A helical minibinder against a MIP18 family-like protein

The target was a MIP18 family-like domain-containing protein, with this sequence: MDQLDSLYKGQEMPLQRDVNAISIPFGKSVTLTEDSIVSVMQAKGGTVSVGFEGRMFLIEGYDLDALGLESVPRATLPEHVDDEQLEAFIWEQLRTCFDPEIPVNIVDLGLVYGCRIEHLLNGETMVTIRMTLTAPGCGMGEVIAEDARRKIMGAAQVSKTHIEIVFDPPWSREMMTEEAKLELGMF

The binder, 69 residues long, began as follows: SRAERGFALLRRRGASDEFMVDLIKMSLKYFRDNPDEDLEELREEFEEAAEDWLDANPEFRPEVERALQ

The two are predicted to dock like this:
């Protein structure tokens, strides 16, 4: 069970320790002190945004123990792994990316149409992901793509990641994994 | 501005419209309730970014205005 799924908006939680949080939207690091009562505003993408004293702050996954949750180590991959290991890492990262309208990761939704690893003549490694969106009019496609790109770049040997948003073939609910369909109450 | 970049980053990380509205409401209240010369530049940057966002998302403007009454 994903621990973030148990959180709800407005949930008040005391901080278990001091934590360096990132102020929203300015991006400045601010220390929130132990025992401060924060209110959950959003829990997605491995991070939690909280309200405190009329301001909002982002708590990174590696600091989630400050909320009494398990901290999430930063995902990285060392240099010089083979393509099988690299591709496994890429798919693992993609499974942490979520659609903003459907609370299921983009891989289980069937949004990822392809992954290609290319080793360029200059020694660089480029990754290309072909993916689609469930709702082309939602405006969140670039956000999902950038999230995926940053996570794939956690592999040290990857020089570039290109996320290609496509709408052919059009996505349909039949593209979801059977597990995702069951999770959403679909048969 | 720094506020504009922050809004863009939040959108890139999947912030919902609800989250953006809550952010705007909370922050504008904070600046209203905490007048501070040292915060004036940040307040101005935030207000400009929030106004631009509301111009692009006008269906939420009444909710924000109501919250600041």
């Amino acid at each position: 069970m994903d621990q973030l799924d148990s959180l709800y908006k407005g949930q008040e939680m005391p901080l278990q320790r001091d934590v360096n949080a990132i102020s929203i939207p300015f991006g400045k690091s601010v220390t929130l002190t132990e025992d401060s009562i924060v209110s959950v505003m959003q829990a997605k993408g491995g991070t939690v945004s909280v309200g405190f004293e009329g301001r909002m702050f982002l708590i990174e996954g590696y600091d989630l123990d400050a909320l009494g949750l398990e901290s999430v180590p930063r995902a990285t991959l060392p240099e010089h792994v083979d393509d099988e290991q690299l591709e496994a890492f890429i798919w693992e990262q993609l499974r942490t990316c979520f659609d903003p309208e459907i609370p299921v990761n983009i891989v289980d939704l069937g949004l990822v149409y392809g992954c290609r690893i290319e080793h360029l003549l200059n020694g660089e490694t480029m990754v290309t992901i072909r993916m689609t969106l469930t709702a082309p009019g939602c405006g969140m496609g670039e956000v999902i793509a950038e999230d995926a790109r940053r996570k794939i770049m956690g592999a040290a040997q990857v020089s570039k990641t290109h996320i290609e948003i496509v709408f052919d073939p059009p996505w349909s609910r039949e593209m979801m994994t059977e597990e995702a369909k069951l999770e959403l109450g679909m048969f | 501005s720094r506020a504009e970049r922050g809004f863009a980053l939040l959108r890139r990380r999947g912030a919902s419209d609800e989250f953006m509205v809550d952010l705007i409401k909370m922050s504008l209240k904070y600046f209203r309730d905490n007048p501070d010369e040292d915060l004036e530049e940040l307040r101005e940057e935030f207000e400009e970014a929030a106004e631009d966002w509301l111009d692009a998302n006008p269906e939420f403007r009444p909710e924000v205005e109501r919250a600041l009454q």

The starting site on the target combined a hydrophobic loop, Ile24, Pro25 and Phe26, with strands bearing Met41, Gln42, Arg55 and Met56. The binder's first helix laid Phe19, Leu23 and Met26 across this surface, while Leu42 and Phe46 from its second helix met the loop. Nothing was measured: all structures and effects on binding were computed.

Round one placed serine, tyrosine, lysine and leucine in place of the binder's Ala3, Arg12, Ala15 and Met26, respectively. Carrying these mutations, the binder was probably weaker than the starting design. Met26 had rested on the target's Met41, Gly54 and Met56, where branched leucine may have fitted less well, but the model could not place the variant reliably.

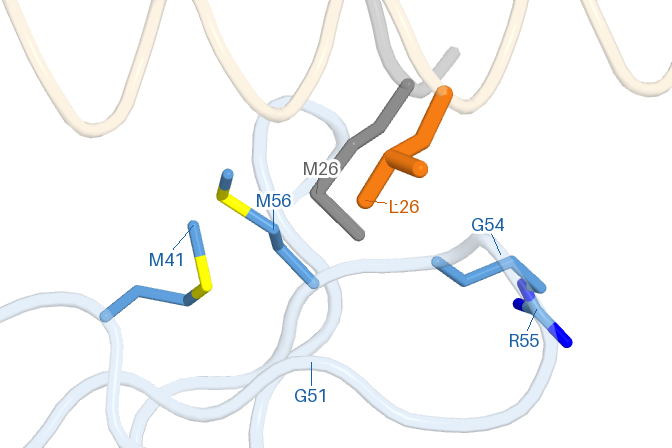
Leucine in place of binder Met26, overlaid on the earlier pose near target Met41, Gly54 and Met56, with the old side chain gray, the new orange and target residues blue. In every panel, a dashed line is a polar contact in that particular model; the text counts only contacts that most of the models share.

Round two put tryptophan in place of both Phe7 and Phe46, valine in place of Leu10 and tyrosine in place of Leu42. This variant was expected to bind more weakly than the starting design. All four original side chains had touched the target's hydrophobic loop. Larger rings may have crowded it, though no dependable pose emerged.

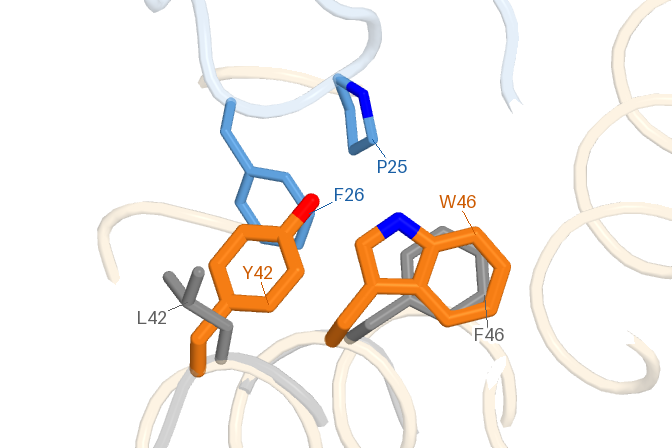
Tryptophan and tyrosine in place of binder Phe46 and Leu42, overlaid near target Pro25 and Phe26.

In round three, the binder with glutamine in place of Leu23 and tryptophan in place of Phe46 was a weaker predicted hit. Its placement was uncertain. Leu23 had nestled among the target's Ile24, Pro25 and Met56, nonpolar surroundings unlikely to suit an amide.

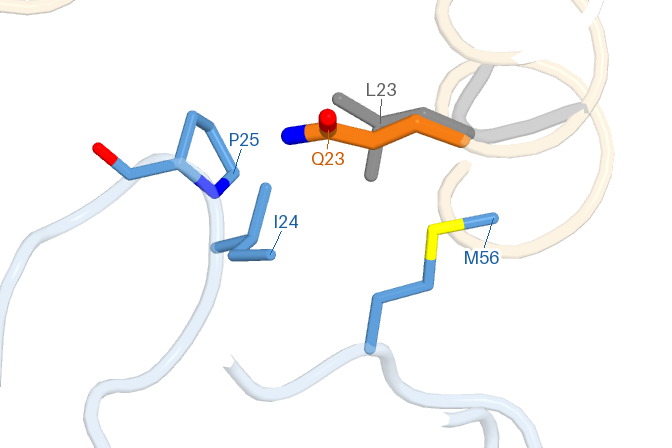
Glutamine in place of binder Leu23, overlaid near target Ile24, Pro25 and Met56.

For round four, with tyrosine in place of Leu23 and leucine in place of Glu47, the computed binding call was a loss. Again the pose was unresolved. Glu47 had made no lasting contact, so suspicion fell on tyrosine's bulk against the target's loop.

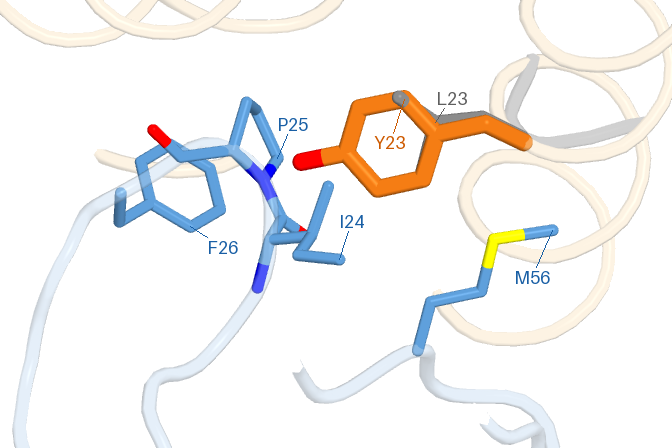
Tyrosine in place of binder Leu23, overlaid near target Ile24, Pro25, Phe26 and Met56.

Carrying alanine in place of Gly6 and glutamate in place of Leu42, the binder of round five was predicted to be far stronger. The pose shifted, and Ala6 settled on the target's Pro25, which glycine had only grazed. Glu42 still touched target Phe26 and added a salt bridge to target Lys28, while binder Arg12 paired with target Glu183. Either mutation could have supplied the gain, and both entered the working design.

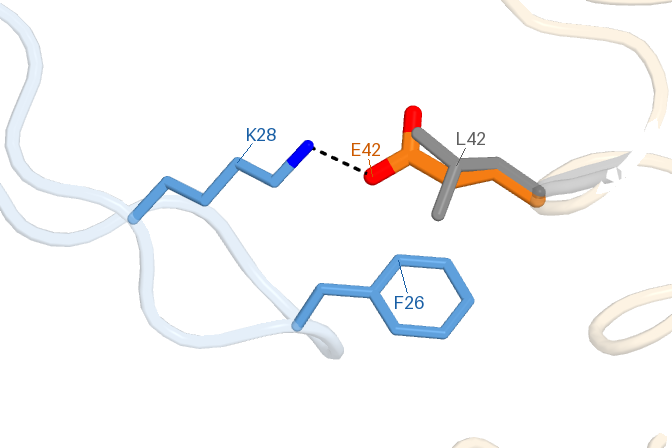
Glutamate in place of binder Leu42 beside target Phe26 and Lys28, with the old binder overlaid on the new pose.

Round six put glutamate in place of Arg12, tryptophan in place of both Ser16 and Phe19, and serine in place of Glu42. The variant was expected to bind far more weakly than the working design. It had no reliable pose. The side chains behind both new salt bridges were gone, and tryptophan may have overfilled Phe19's place against the target's Ile24, Gln42, Ser49 and Met56.

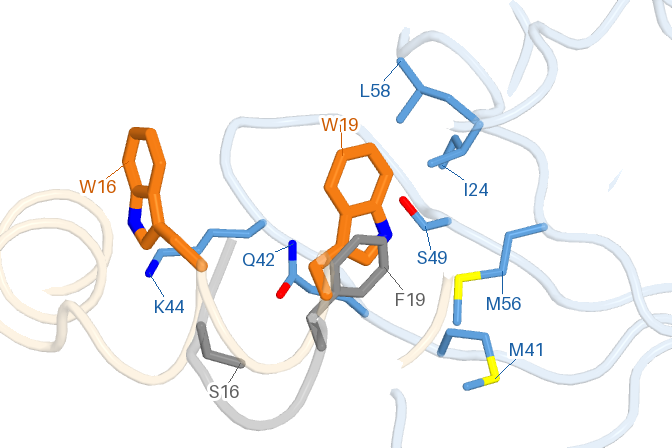
Tryptophans in place of binder Ser16 and Phe19, overlaid near target Ile24, Gln42, Ser49 and Met56.

In round seven, the binder with phenylalanine in place of Arg5 and isoleucine in place of Met26 was a weaker predicted hit. Arg5 had lain near a like charge, target Arg173, whereas Phe5 leaned on target Pro100, and Ile26 kept methionine's partners. These contacts did not explain the loss.

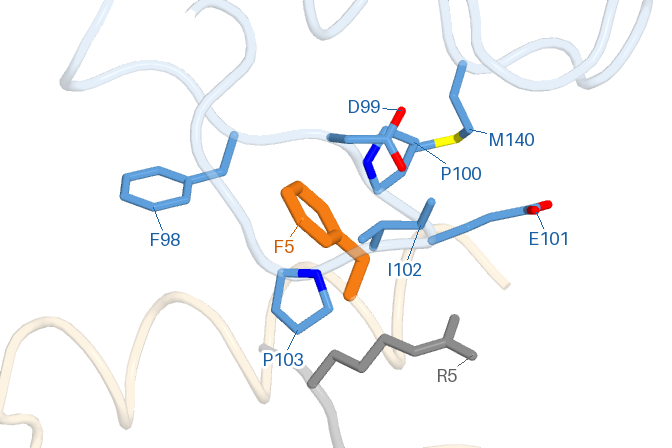
Phenylalanine in place of binder Arg5, near target Phe98 through Pro103.

For round eight, with serine in place of Ala3 and phenylalanine in place of Leu9, the modelled call was a loss. Phe9 met the target's Pro103 as leucine had, but Ser3 nearly gave up alanine's contact with target Phe26, perhaps because a hydroxyl suited that ring less well.

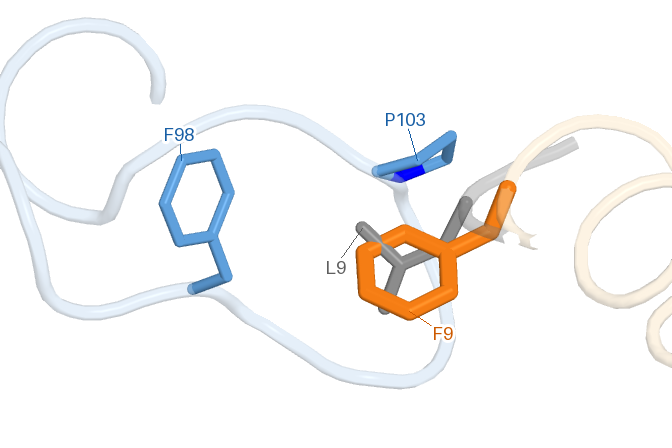
Phenylalanine in place of binder Leu9, near target Phe98 and Pro103.

Carrying tyrosine in place of Ser16 and methionine in place of Leu23, the binder of round nine was predicted to be stronger, and it became the working design. Ser16 had merely brushed target Gln42; in a shifted pose, Tyr16 lay on target Pro100 and Glu101, plausibly because aromatic rings stack well on proline. Met23 kept target Ile24 and Met56 and exchanged Pro25 for Cys138 and Met140. The binder's Ala3, Ala6 and Leu10 left the hydrophobic loop as its Phe31 arrived there, so the gain may have reflected the whole rearrangement.

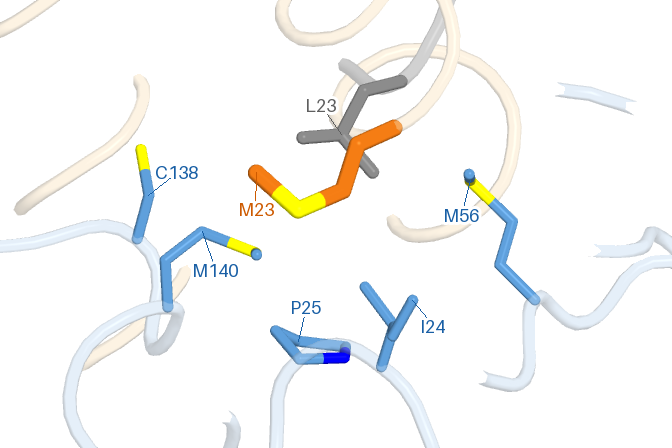
Methionine in place of binder Leu23 near target Ile24, Met56, Cys138 and Met140, with the old binder overlaid.

Round ten put methionine in place of Phe7 and glutamine in place of Arg13, and binding was expected to be far weaker. Neither original residue had held a steady contact, so the cause may have been indirect: the binder moved, parting its Glu18 from target Lys9 and its Asp22 from target Met41.

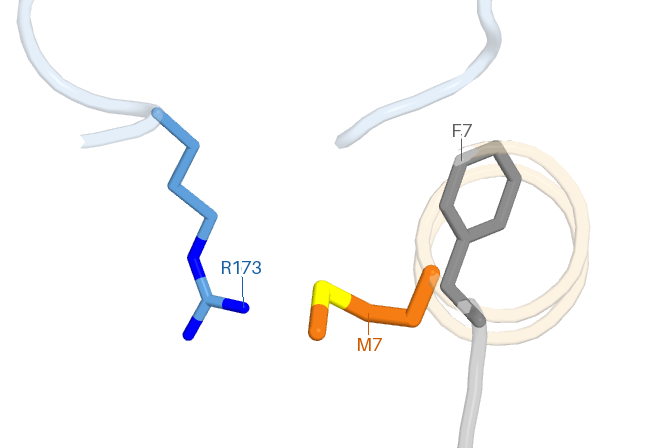
Methionine in place of binder Phe7, shown with target Arg173 and the old binder overlaid.

In round eleven, the binder with arginine in place of its own Ile24 and proline in place of Ser27 was a far weaker predicted hit. It could not be placed with confidence. The isoleucine had touched target Cys138, and proline, lacking a backbone amide hydrogen, may have disrupted the first helix.

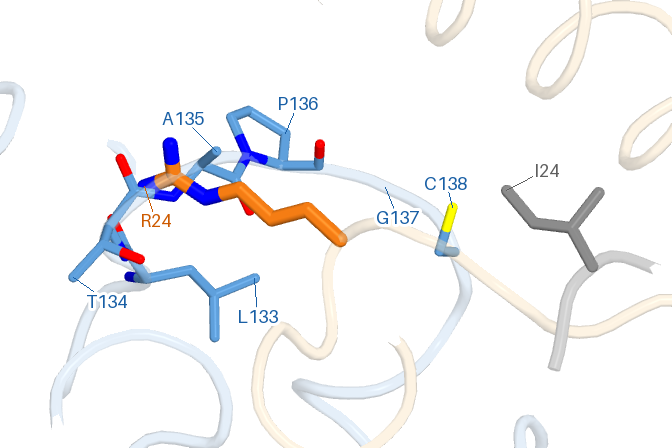
Arginine in place of binder Ile24, overlaid near target Leu133 through Cys138.

For round twelve, with tyrosine in place of Phe19 and leucine in place of Phe31, the computed call was essentially no change, and neither was kept. Tyr19 added a hydrogen bond to target Ser49, and Leu31 still reached target Phe26. Contacts lost elsewhere, with target Cys138 and Met41, may have offset any benefit.

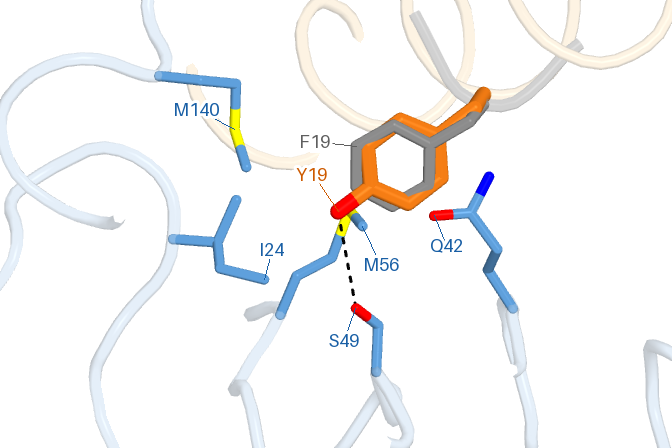
Tyrosine in place of binder Phe19, near target Gln42, Ser49, Met56 and Met140.

Round thirteen put valine, leucine, glutamate and tyrosine in place of Leu10, Met23, Ser27 and Phe31, respectively. Carrying these, the binder was predicted to be stronger, and all four joined the working design. Where serine had skimmed the loop, Glu27 pressed on target Pro25 and formed a salt bridge with target Arg55. Tyr31 left target Phe26 to hydrogen-bond with that arginine, which binder Glu42 also engaged. Leu23 regained target Pro25, and Val10 made no steady contact. The polar cluster was a plausible source of the gain, though no variant isolated it.

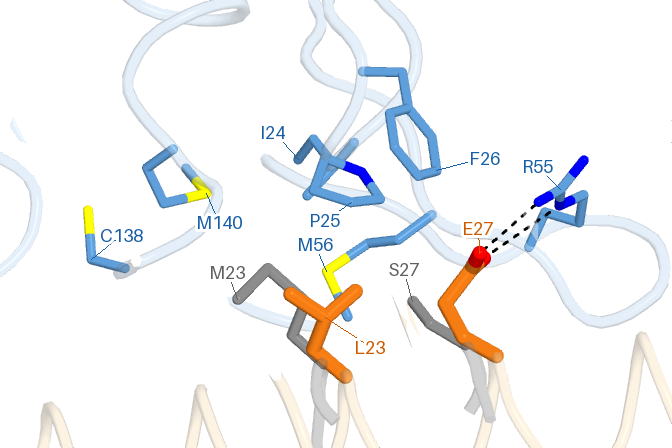
Leucine and glutamate in place of binder Met23 and Ser27, near target Ile24, Pro25, Arg55 and Met56.

Round fourteen put histidine in place of Tyr16 and aspartate in place of Glu45. This variant was expected to bind far more weakly. The pose shifted, and His16 abandoned target Pro100 and Glu101 for a glancing contact with Gln42. Glu45 had scarcely reached target Phe26, so losing tyrosine's broader ring seemed the likelier cause.

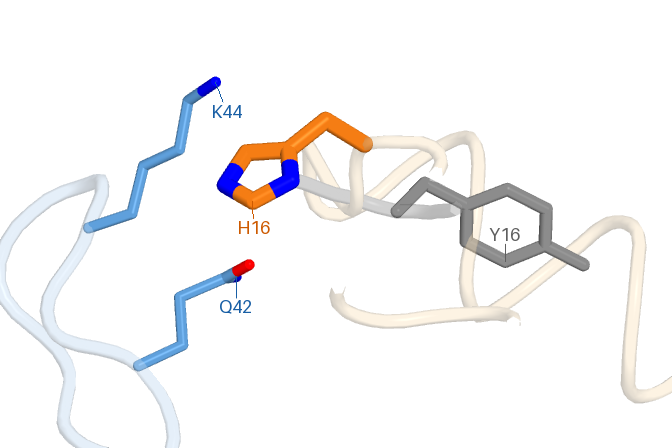
Histidine in place of binder Tyr16 near target Gln42 and Lys44, with the old binder overlaid.

In round fifteen, the binder with phenylalanine in place of Tyr30 and leucine in place of Glu42 was a far weaker predicted hit. No trustworthy pose emerged. Both original residues had engaged target Arg55, and leucine could not replace the salt bridge, although the missing hydroxyl may also have mattered.

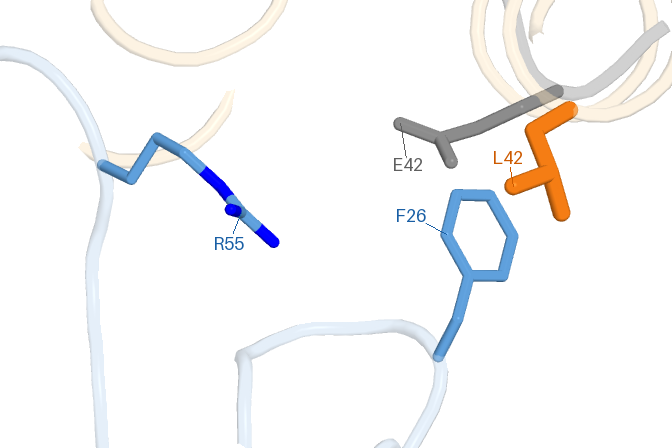
Leucine in place of binder Glu42, overlaid near target Phe26 and Arg55.

The best design came from round thirteen and was predicted to bind far better than the start. It carried Ala6, Val10, Tyr16, Glu27, Tyr31 and Glu42, with Leu23 restored: SRAERAFALVRRRGAYDEFMVDLIKMELKYYRDNPDEDLEEEREEFEEAAEDWLDANPEFRPEVERALQ

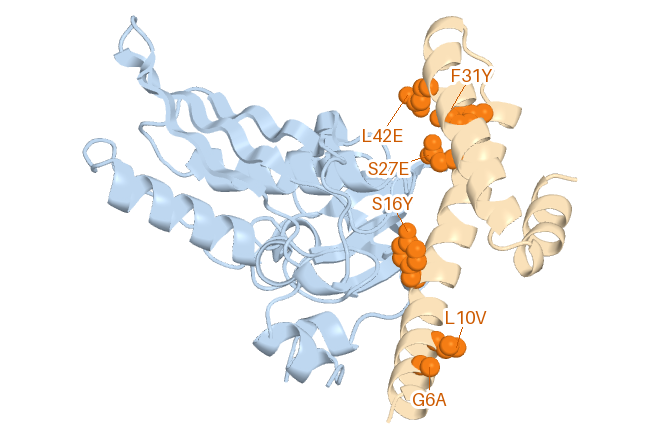
The final complex, with the target pale blue, the binder pale orange and side chains differing from the start as orange spheres.

The predictions favored a hydrophobic center on the binder: an aromatic ring at 19 and leucine or methionine at 23 against target Met56, methionine at 26 against target Met41, and phenylalanine at 46 on target Pro25 and Phe26. Around it, they favored tyrosine at 16 on target Pro100, glutamates at 27 and 42 with tyrosines at 30 and 31 around target Arg55, acidic residues at 18 and 22 facing target Lys9, and arginine at 13 facing target Glu101. They disfavored variants with glutamine or tyrosine at 23, tryptophans at the interface, proline within the first helix, or the loss of Tyr16 or Glu42, although each of these changes was judged only alongside other mutations.